# Designing a minibinder against a stress-response A/B barrel protein

The target was a stress-response A/B barrel domain-containing protein from Bacillota.

Target sequence: MVKHIVLWKLKKAQSDNAAGIAASLRSRFKALLGIVDGLTAIDVGVNYNGGEYDLCLVADFTDKKAQEAYQTHPEHLKIKELVHQVICGRTSFDYEYTA

Starting minibinder: SRKLSRRELREIMKEAYRLFYEMALEVLRVKREAGGYGSRVKNRLDRIEDKYFDKIHDLLERYKRKYGLSEDEFKELASEVFDRGLKYFKRIVN

Co-folded model of the target and the binder:
Amino acid sequence: MVKHIVLWKLKKAQSDNAAGIAASLRSRFKALLGIVDGLTAIDVGVNYNGGEYDLCLVADFTDKKAQEAYQTHPEHLKIKELVHQVICGRTSFDYEYTA
Amino acid sequence: SRKLSRRELREIMKEAYRLFYEMALEVLRVKREAGGYGSRVKNRLDRIEDKYFDKIHDLLERYKRKYGLSEDEFKELASEVFDRGLKYFKRIVN
């Protein structure tokens, strides 16, 4: 199993709408379930407790190969383009685990 | 609102396909150099994608001005260009 974690910092112009942006992205990312092979769970949350980043994506994959395929999957890249328009910072962390 | 003709969309897609092709070549180069995914490959791919998203948006802004598109027409155009362009991209990188 693979955990994929992405943190986003919103552009200043977007920062007062973190909840609205998160809701839109959550709906779009959840639509990848059943489309992206090996994607088993995905969610988007708003940071409630301060710090540098405003949004978090957490996704689960069956293996590293599934996570790699997700990175360049055209349906994911459509969402990533929308994310690109609203963020000014991104960092990520991927790790393996046993369910 | 103005719907782009088939000829107008074909004109835009000709330039857009060139950018998606260039993006695909850069992605393939990174994958070949790294022998697969890992070793900071994700960060390199992110930078390539961001660069080409900017280039494609600049192209779309030029055509928005050329054809006098409203914001809603521009969003529809961008959606169509990325839909078609990313399918083309996927065929090249796979």
């Amino acid at each position: 199993m693979v955990k994929h974690i992405v943190l986003w910092k919103l552009k200043k112009a977007q920062s007062d709408n973190a909840a609205g942006i998160a809701a839109s992205l959550r709906s779009r990312f959840k639509a990848l379930l059943g489309i992206v092979d090996g994607l088993t769970a995905i969610d988007v949350g708003v940071n409630y407790n301060g710090g540098e980043y405003d949004l978090c994506l957490v996704a689960d994959f069956t293996d590293k190969k599934a996570q790699e395929a997700y990175q360049t999957h055209p349906e994911h890249l459509k969402i990533k383009e929308l994310v690109h328009q609203v963020i000014c910072g991104r960092t990520s962390f991927d790790y393996e685990y046993t369910a | 609102s103005r719907k782009l003709s088939r000829r107008e969309l074909r004109e835009i897609m000709k330039e857009a396909y060139r950018l998606f092709y260039e993006m695909a070549l850069e992605v393939l180069r990174v994958k070949r150099e790294a022998g697969g995914y890992g070793s900071r490959v994700k960060n390199r791919l992110d930078r390539i994608e961001d660069k080409y998203f900017d280039k494609i948006h600049d192209l779309l802004e030029r055509y928005k001005r050329k054809y006098g598109l409203s914001e809603d027409e521009f969003k529809e155009l961008a959606s169509e260009v990325f839909d078609r362009g990313l399918k083309y991209f996927k065929r090249i990188v796979n």

All structures and changes in binding described here were computed rather than measured.

## Binder positions 45 and 78

Predicted affinity after Leu45Phe stood about level with that of the starting design, which served as the first reference. Neither the leucine nor the phenylalanine, on the binder's second helix, made steady contact with the target. Elsewhere, binder Tyr37 settled against target Thr72, binder Asp83 came near the like charge of target Glu75, and binder Glu49 lost its packing with target Leu77. The larger side chain apparently added nothing useful, and the substitution was not kept.

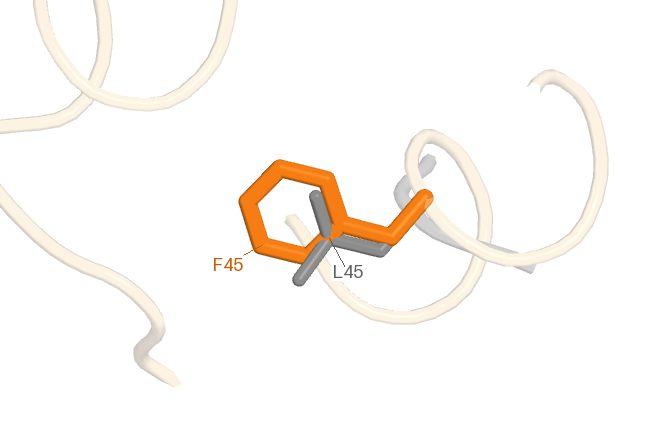
Leu45Phe, with the old side chain in gray and the new one in orange; target residues, blue in the close-ups, are too distant to be drawn here. The close-ups each come from a single predicted structure, whose polar contacts are dashed; only those that persist from model to model count as bonds in the text.

Ala78Arg modified the third helix, and predicted affinity for the target rose. The alanine had no lasting partner, whereas the arginine formed a salt bridge with target Glu81 and lay against target Gln85, hydrogen-bonding to it. A long, positively charged side chain seems to have reached polar groups that a methyl could not, outweighing the loss of a salt bridge between binder Asp46 and target Arg90. This variant became the reference.

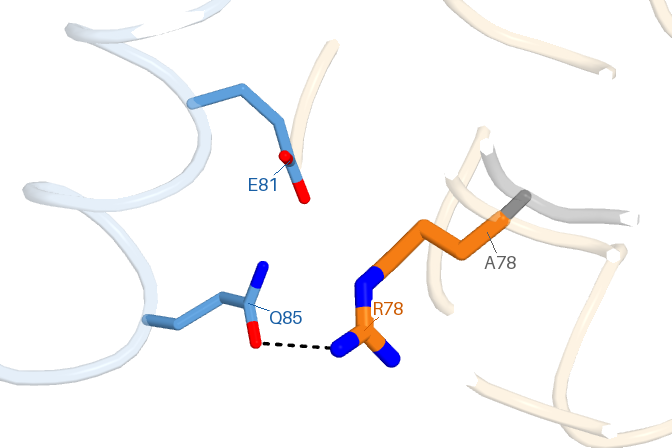
Ala78Arg with target Glu81 and Gln85.

## Facing the target helix from Leu77 to His84

The calculation for Leu45His/Phe53Arg suggested far poorer binding than for the reference. In that design, binder Leu45 now rested on target Gln71, while binder Phe53, also on the second helix, lay across target Lys80, Glu81 and His84. The variant could not be placed reliably on the target, so there were no new contacts to interpret. Two hydrophobic side chains had become polar at once, and neither substitution could be blamed alone.

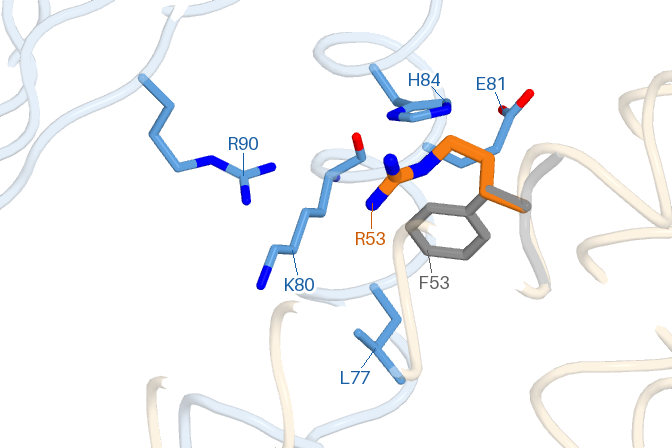
Phe53Arg, laid onto the earlier design's pose, with target Leu77, Lys80, Glu81, His84 and Arg90.

Set against Asp54His/Phe82Tyr, the reference was predicted to remain the better binder. Binder Asp54, on the second helix, had hydrogen-bonded to target His84, which the new histidine only grazed. On the third helix, Tyr82 packed against target Glu81 just as the phenylalanine had. The lost hydrogen bond was the more visible explanation, although a cost from the added hydroxyl could not be excluded.

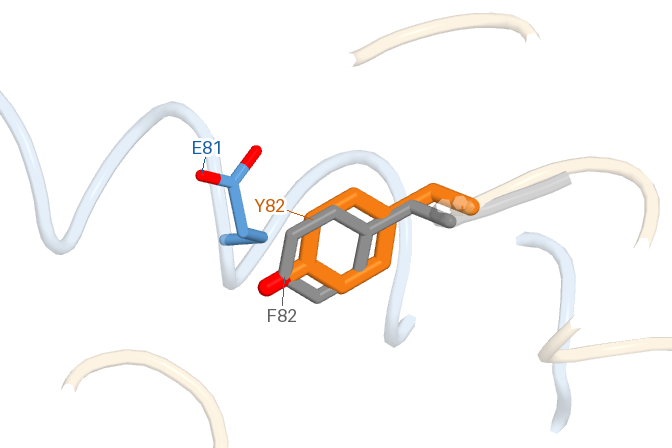
Phe82Tyr with target Glu81.

For Phe53Tyr/Arg78Tyr, the predicted change in binding was a large decrease. The pair altered the ring that covered target Lys80, Glu81 and His84 and removed the arginine that engaged target Glu81 and Gln85. No trustworthy arrangement of the complex emerged. Tyrosine cannot replace arginine in a salt bridge, and its hydroxyl may have fitted poorly at binder position 53, but the two effects were not separable.

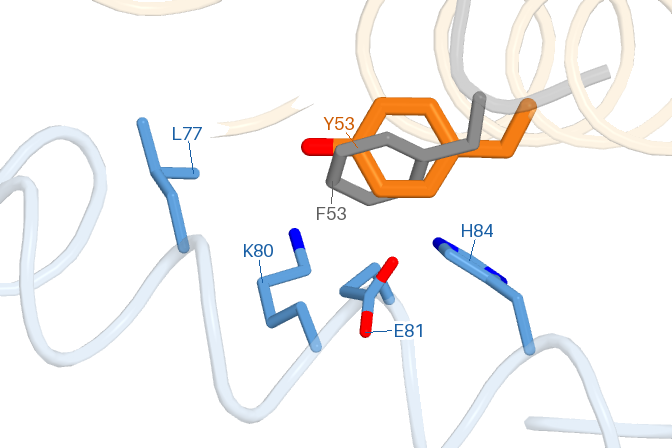
Phe53Tyr with target Leu77, Lys80, Glu81 and His84.

Modelled affinity after Phe53His stood far below that of the reference. The phenylalanine had sat on target Lys80, Glu81 and His84, but with histidine the binder had no well-defined position, and this time a single substitution was responsible. Histidine is flat and aromatic too, but smaller and more polar. I inferred that the site favored a broad nonpolar face, since even lysine and glutamate offer hydrocarbon stems for a ring to lie on.

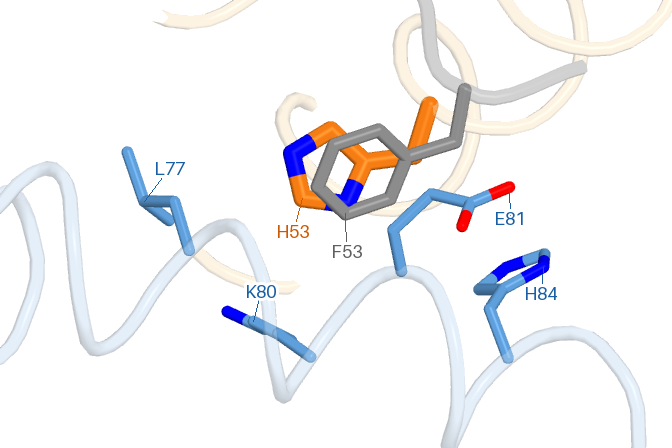
Phe53His with target Leu77, Lys80, Glu81 and His84.

## The third helix and the target around Pro74

With Leu86Phe in the binder, computed affinity fell. Both the leucine and the phenylalanine packed from the third helix against target Leu77 and Lys78, so the contacts did not explain the drop. Possibly the rigid ring fitted less comfortably in a space that leucine already filled. The reference kept Leu86.

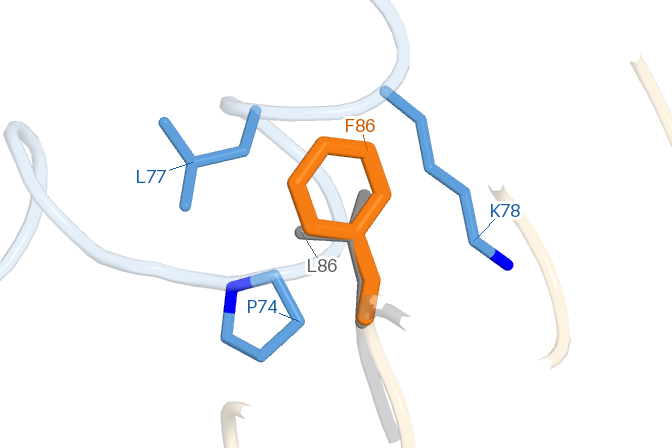
Leu86Phe with target Pro74, Leu77 and Lys78.

Evaluating Lys87Tyr suggested better binding in the model. One residue further along the same helix, the lysine had made no persistent contact. The tyrosine lay against target Pro74 and Glu75 and hydrogen-bonded to the glutamate, and binder Leu86 now reached Pro74 as well. Aromatic rings often pack well on proline, and these gains probably outweighed the approach of binder Asp83 to the similarly charged target Glu75. Tyr87 joined Arg78 in the new reference.

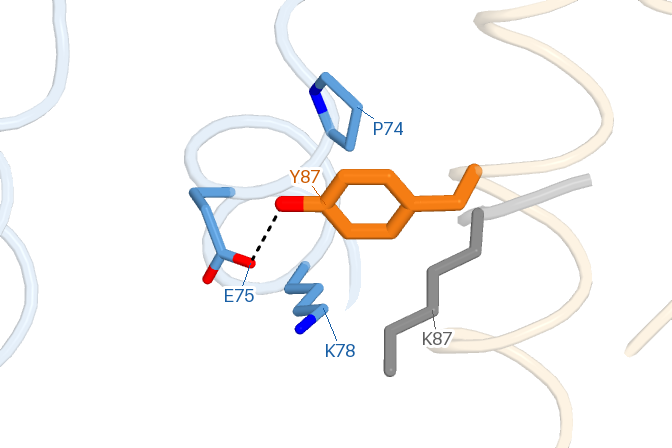
Lys87Tyr with target Pro74, Glu75 and Lys78.

## The acidic face of the second helix

Had Asp46Asn/Asp54Val been adopted, the design would have been a weaker predicted binder than the reference. Binder Asn46 preserved the aspartate's hydrogen bond to target Gln71 and its packing against target Arg90, but the salt bridge to target Lys80 became a hydrogen bond. Binder Val54 hardly reached target His84, to which the aspartate had been hydrogen-bonded. A new salt bridge from binder Lys42 to target Asp94 evidently did not compensate. Either missing carboxylate, or both, could have accounted for the decline.

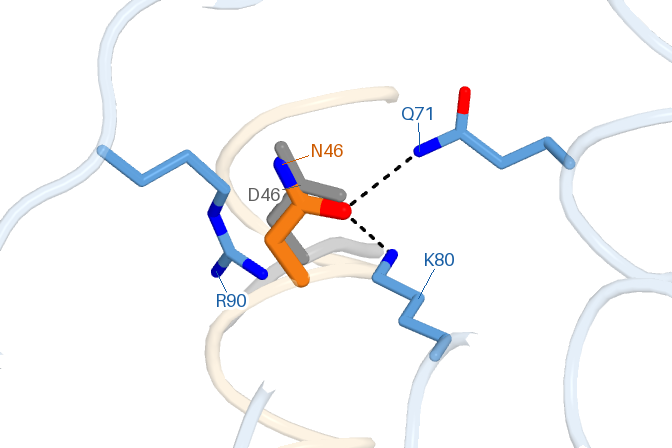
Asp46Asn with target Gln71, Lys80 and Arg90.

For Asp50Glu/Lys90Ser, the computed change in binding was an increase. Binder Glu50 stayed against target His84 but lacked the aspartate's salt bridge to target Arg90. On the third helix, binder Ser90 touched target Pro74 as the lysine had.

The gains lay elsewhere: the binder's terminal Asn94 hydrogen-bonded to the backbone of target Thr72, and binder Arg78 recovered its hydrogen bond to target Gln85, although binder Lys42 drew near the positive target Arg90. The binder may have settled a little differently, but neither substitution could be credited alone. Both were carried into the reference.

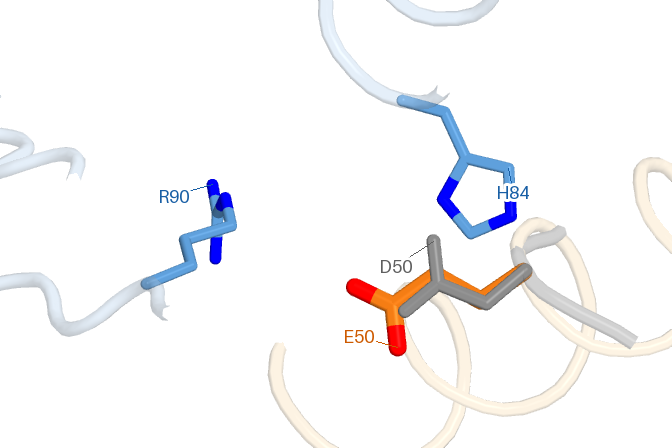
Asp50Glu with target His84 and Arg90.

Expected affinity after Glu49Trp was roughly level with that of the reference. The glutamate had hydrogen-bonded to target Gln71, packed against Leu77 and formed a salt bridge with Lys80; the tryptophan instead spread over target Thr72, Leu77 and Lys80. Binder Lys42 exchanged its proximity to target Arg90 for a salt bridge with target Asp94, while binder Asp46 lost its hydrogen bond to target Gln71 and binder Phe89 left target Thr72. The gains seemed to balance the losses, and Glu49 stayed.

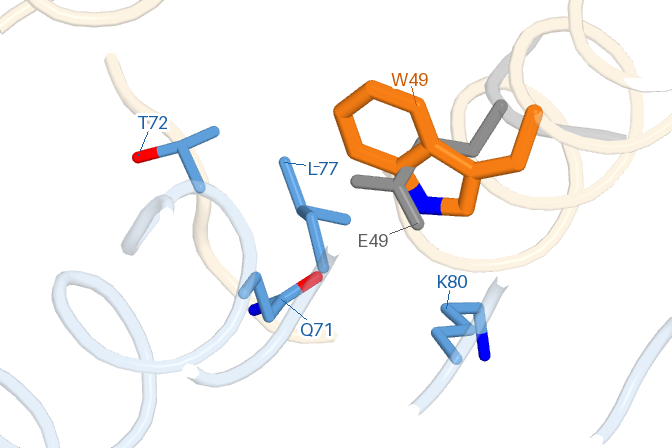
Glu49Trp with target Gln71, Thr72, Leu77 and Lys80.

## Around target Lys78 and Glu81

Phe82Ala changed the binder's third helix, and predicted affinity dropped. The phenylalanine had leaned on target Glu81, whereas the alanine merely brushed target Lys78. Binder Asp54 picked up packing against target His84, but this apparently did not replace the surface that the ring had covered. Phe82 was retained.

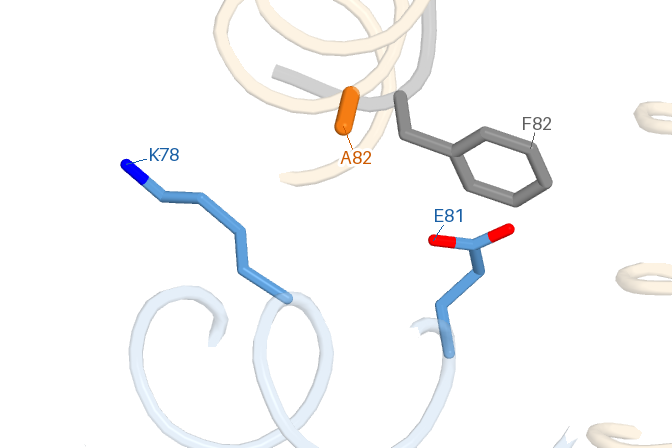
Phe82Ala with target Lys78 and Glu81.

Modelling Phe53Lys/Asp83Gln pointed to far poorer binding. In the reference, binder Phe53 covered target Lys80, Glu81 and His84, and binder Asp83 packed and formed a salt bridge with target Lys78 while lying near target Glu75. The variant gave no dependable binding geometry, so any relief of the repulsion from Glu75 could not be seen. The earlier histidine result made loss of the phenyl ring a likely cause, though the glutamine's share was unknown.

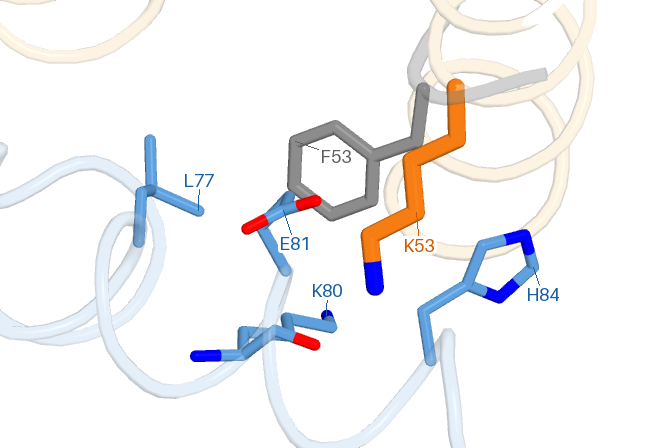
Phe53Lys, laid onto the earlier design's pose, with target Leu77, Lys80, Glu81 and His84.

Had Phe53Val gone ahead, the reference would have been by far the better predicted binder. Valine held on to target His84 but no longer reached Lys80 or Glu81. Binder Leu45 also came away from target Gln71, and binder Glu49 lost its contacts with target Gln71 and Leu77. Hydrophobicity alone therefore seemed insufficient, and the ring's size may have helped to seat this whole stretch of the second helix.

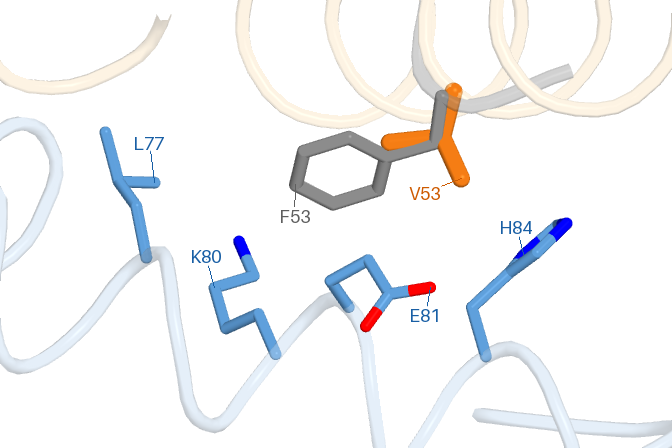
Phe53Val with target Leu77, Lys80, Glu81 and His84.

## The first helix

For Leu25Met, there was essentially no predicted change in binding. Neither side chain at this position on the binder's first helix held a contact with the target. Exchanging similarly sized hydrophobic residues presumably left the binding face undisturbed, and the reference kept its leucine.

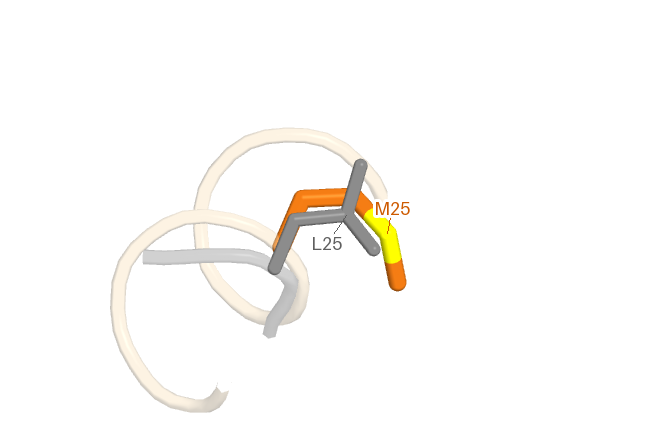
Leu25Met, with no target residue near enough to be drawn.

## Around target His84

Computed affinity after Asp54Ser stood below that of the reference. Serine still hydrogen-bonded to target His84, as aspartate had, but binder Glu50 lost its packing against that histidine. A hydrogen bond as such was apparently not enough, and the carboxylate's charge or reach may have mattered. That reading also fitted the paired variants carrying histidine or valine here. Asp54 remained.

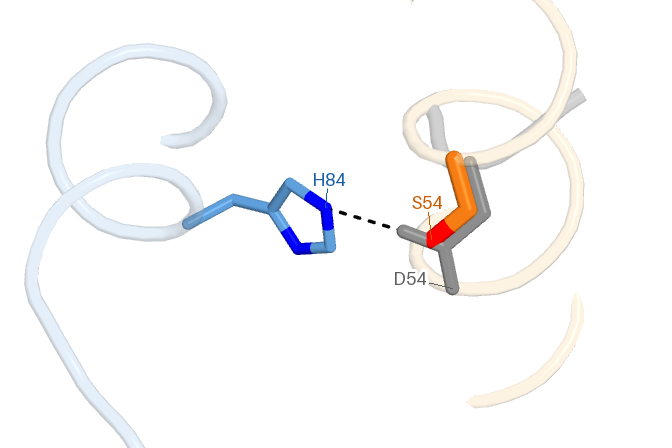
Asp54Ser with target His84.

When the binder was modified by Phe53Gln, its predicted affinity fell sharply. Glutamine packed against target Glu81 and His84 but missed Lys80, which the ring had also covered. Binder Glu49 gained packing with target Lys80 while losing its hydrogen bond to target Gln71, and binder Glu50 came off target His84. A flexible polar side chain seemed unable to stand in for the broad nonpolar ring, and the reference was unchanged.

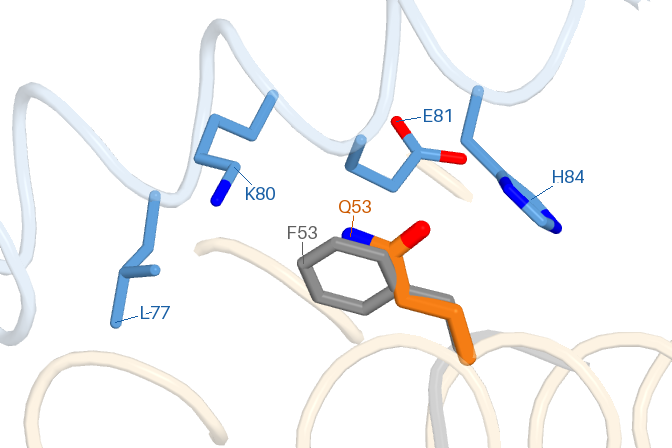
Phe53Gln with target Leu77, Lys80, Glu81 and His84.

## The whole interface

The best design carried Asp50Glu/Ala78Arg/Lys87Tyr/Lys90Ser. It was predicted to bind far better than the starting minibinder, and its interface was modelled with confidence.

Final sequence: SRKLSRRELREIMKEAYRLFYEMALEVLRVKREAGGYGSRVKNRLDRIEEKYFDKIHDLLERYKRKYGLSEDEFKELRSEVFDRGLYYFSRIVN

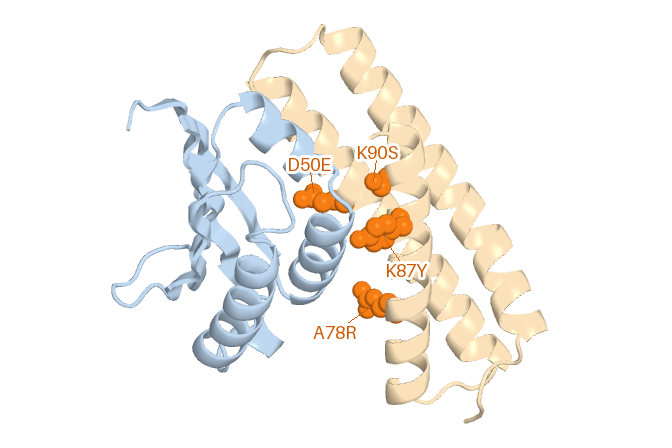
The final complex, with the target in pale blue, the binder in pale orange and the side chains that differ from the start as orange spheres.

Above all, the predictions favored phenylalanine at binder position 53, lying across target Lys80, Glu81 and His84. Beside it they favored a ring over a methyl at binder position 82, against target Glu81, and leucine over phenylalanine at position 86, against target Leu77 and Lys78. They also rewarded side chains that reached toward the two ends of this target helix: arginine at binder position 78 near target Gln85, and tyrosine at position 87 on target Pro74 and Glu75.

Among the other polar positions, the models preferred binder Asp54 opposite target His84, and favored binder Glu50 and Ser90 as a pair. Binder Asp46, Glu49 and Asp83 met the positive charges of target Lys78, Lys80 and Arg90, although tryptophan did about as well at position 49 and the other two were never changed alone.

Substitutions that made no steady contact with the target brought no predicted benefit. The changes to avoid, by these predictions, were trimming binder Phe82 to alanine, enlarging Leu86 to phenylalanine, removing the carboxylate of Asp54 and, most of all, putting a smaller or more polar side chain in place of Phe53.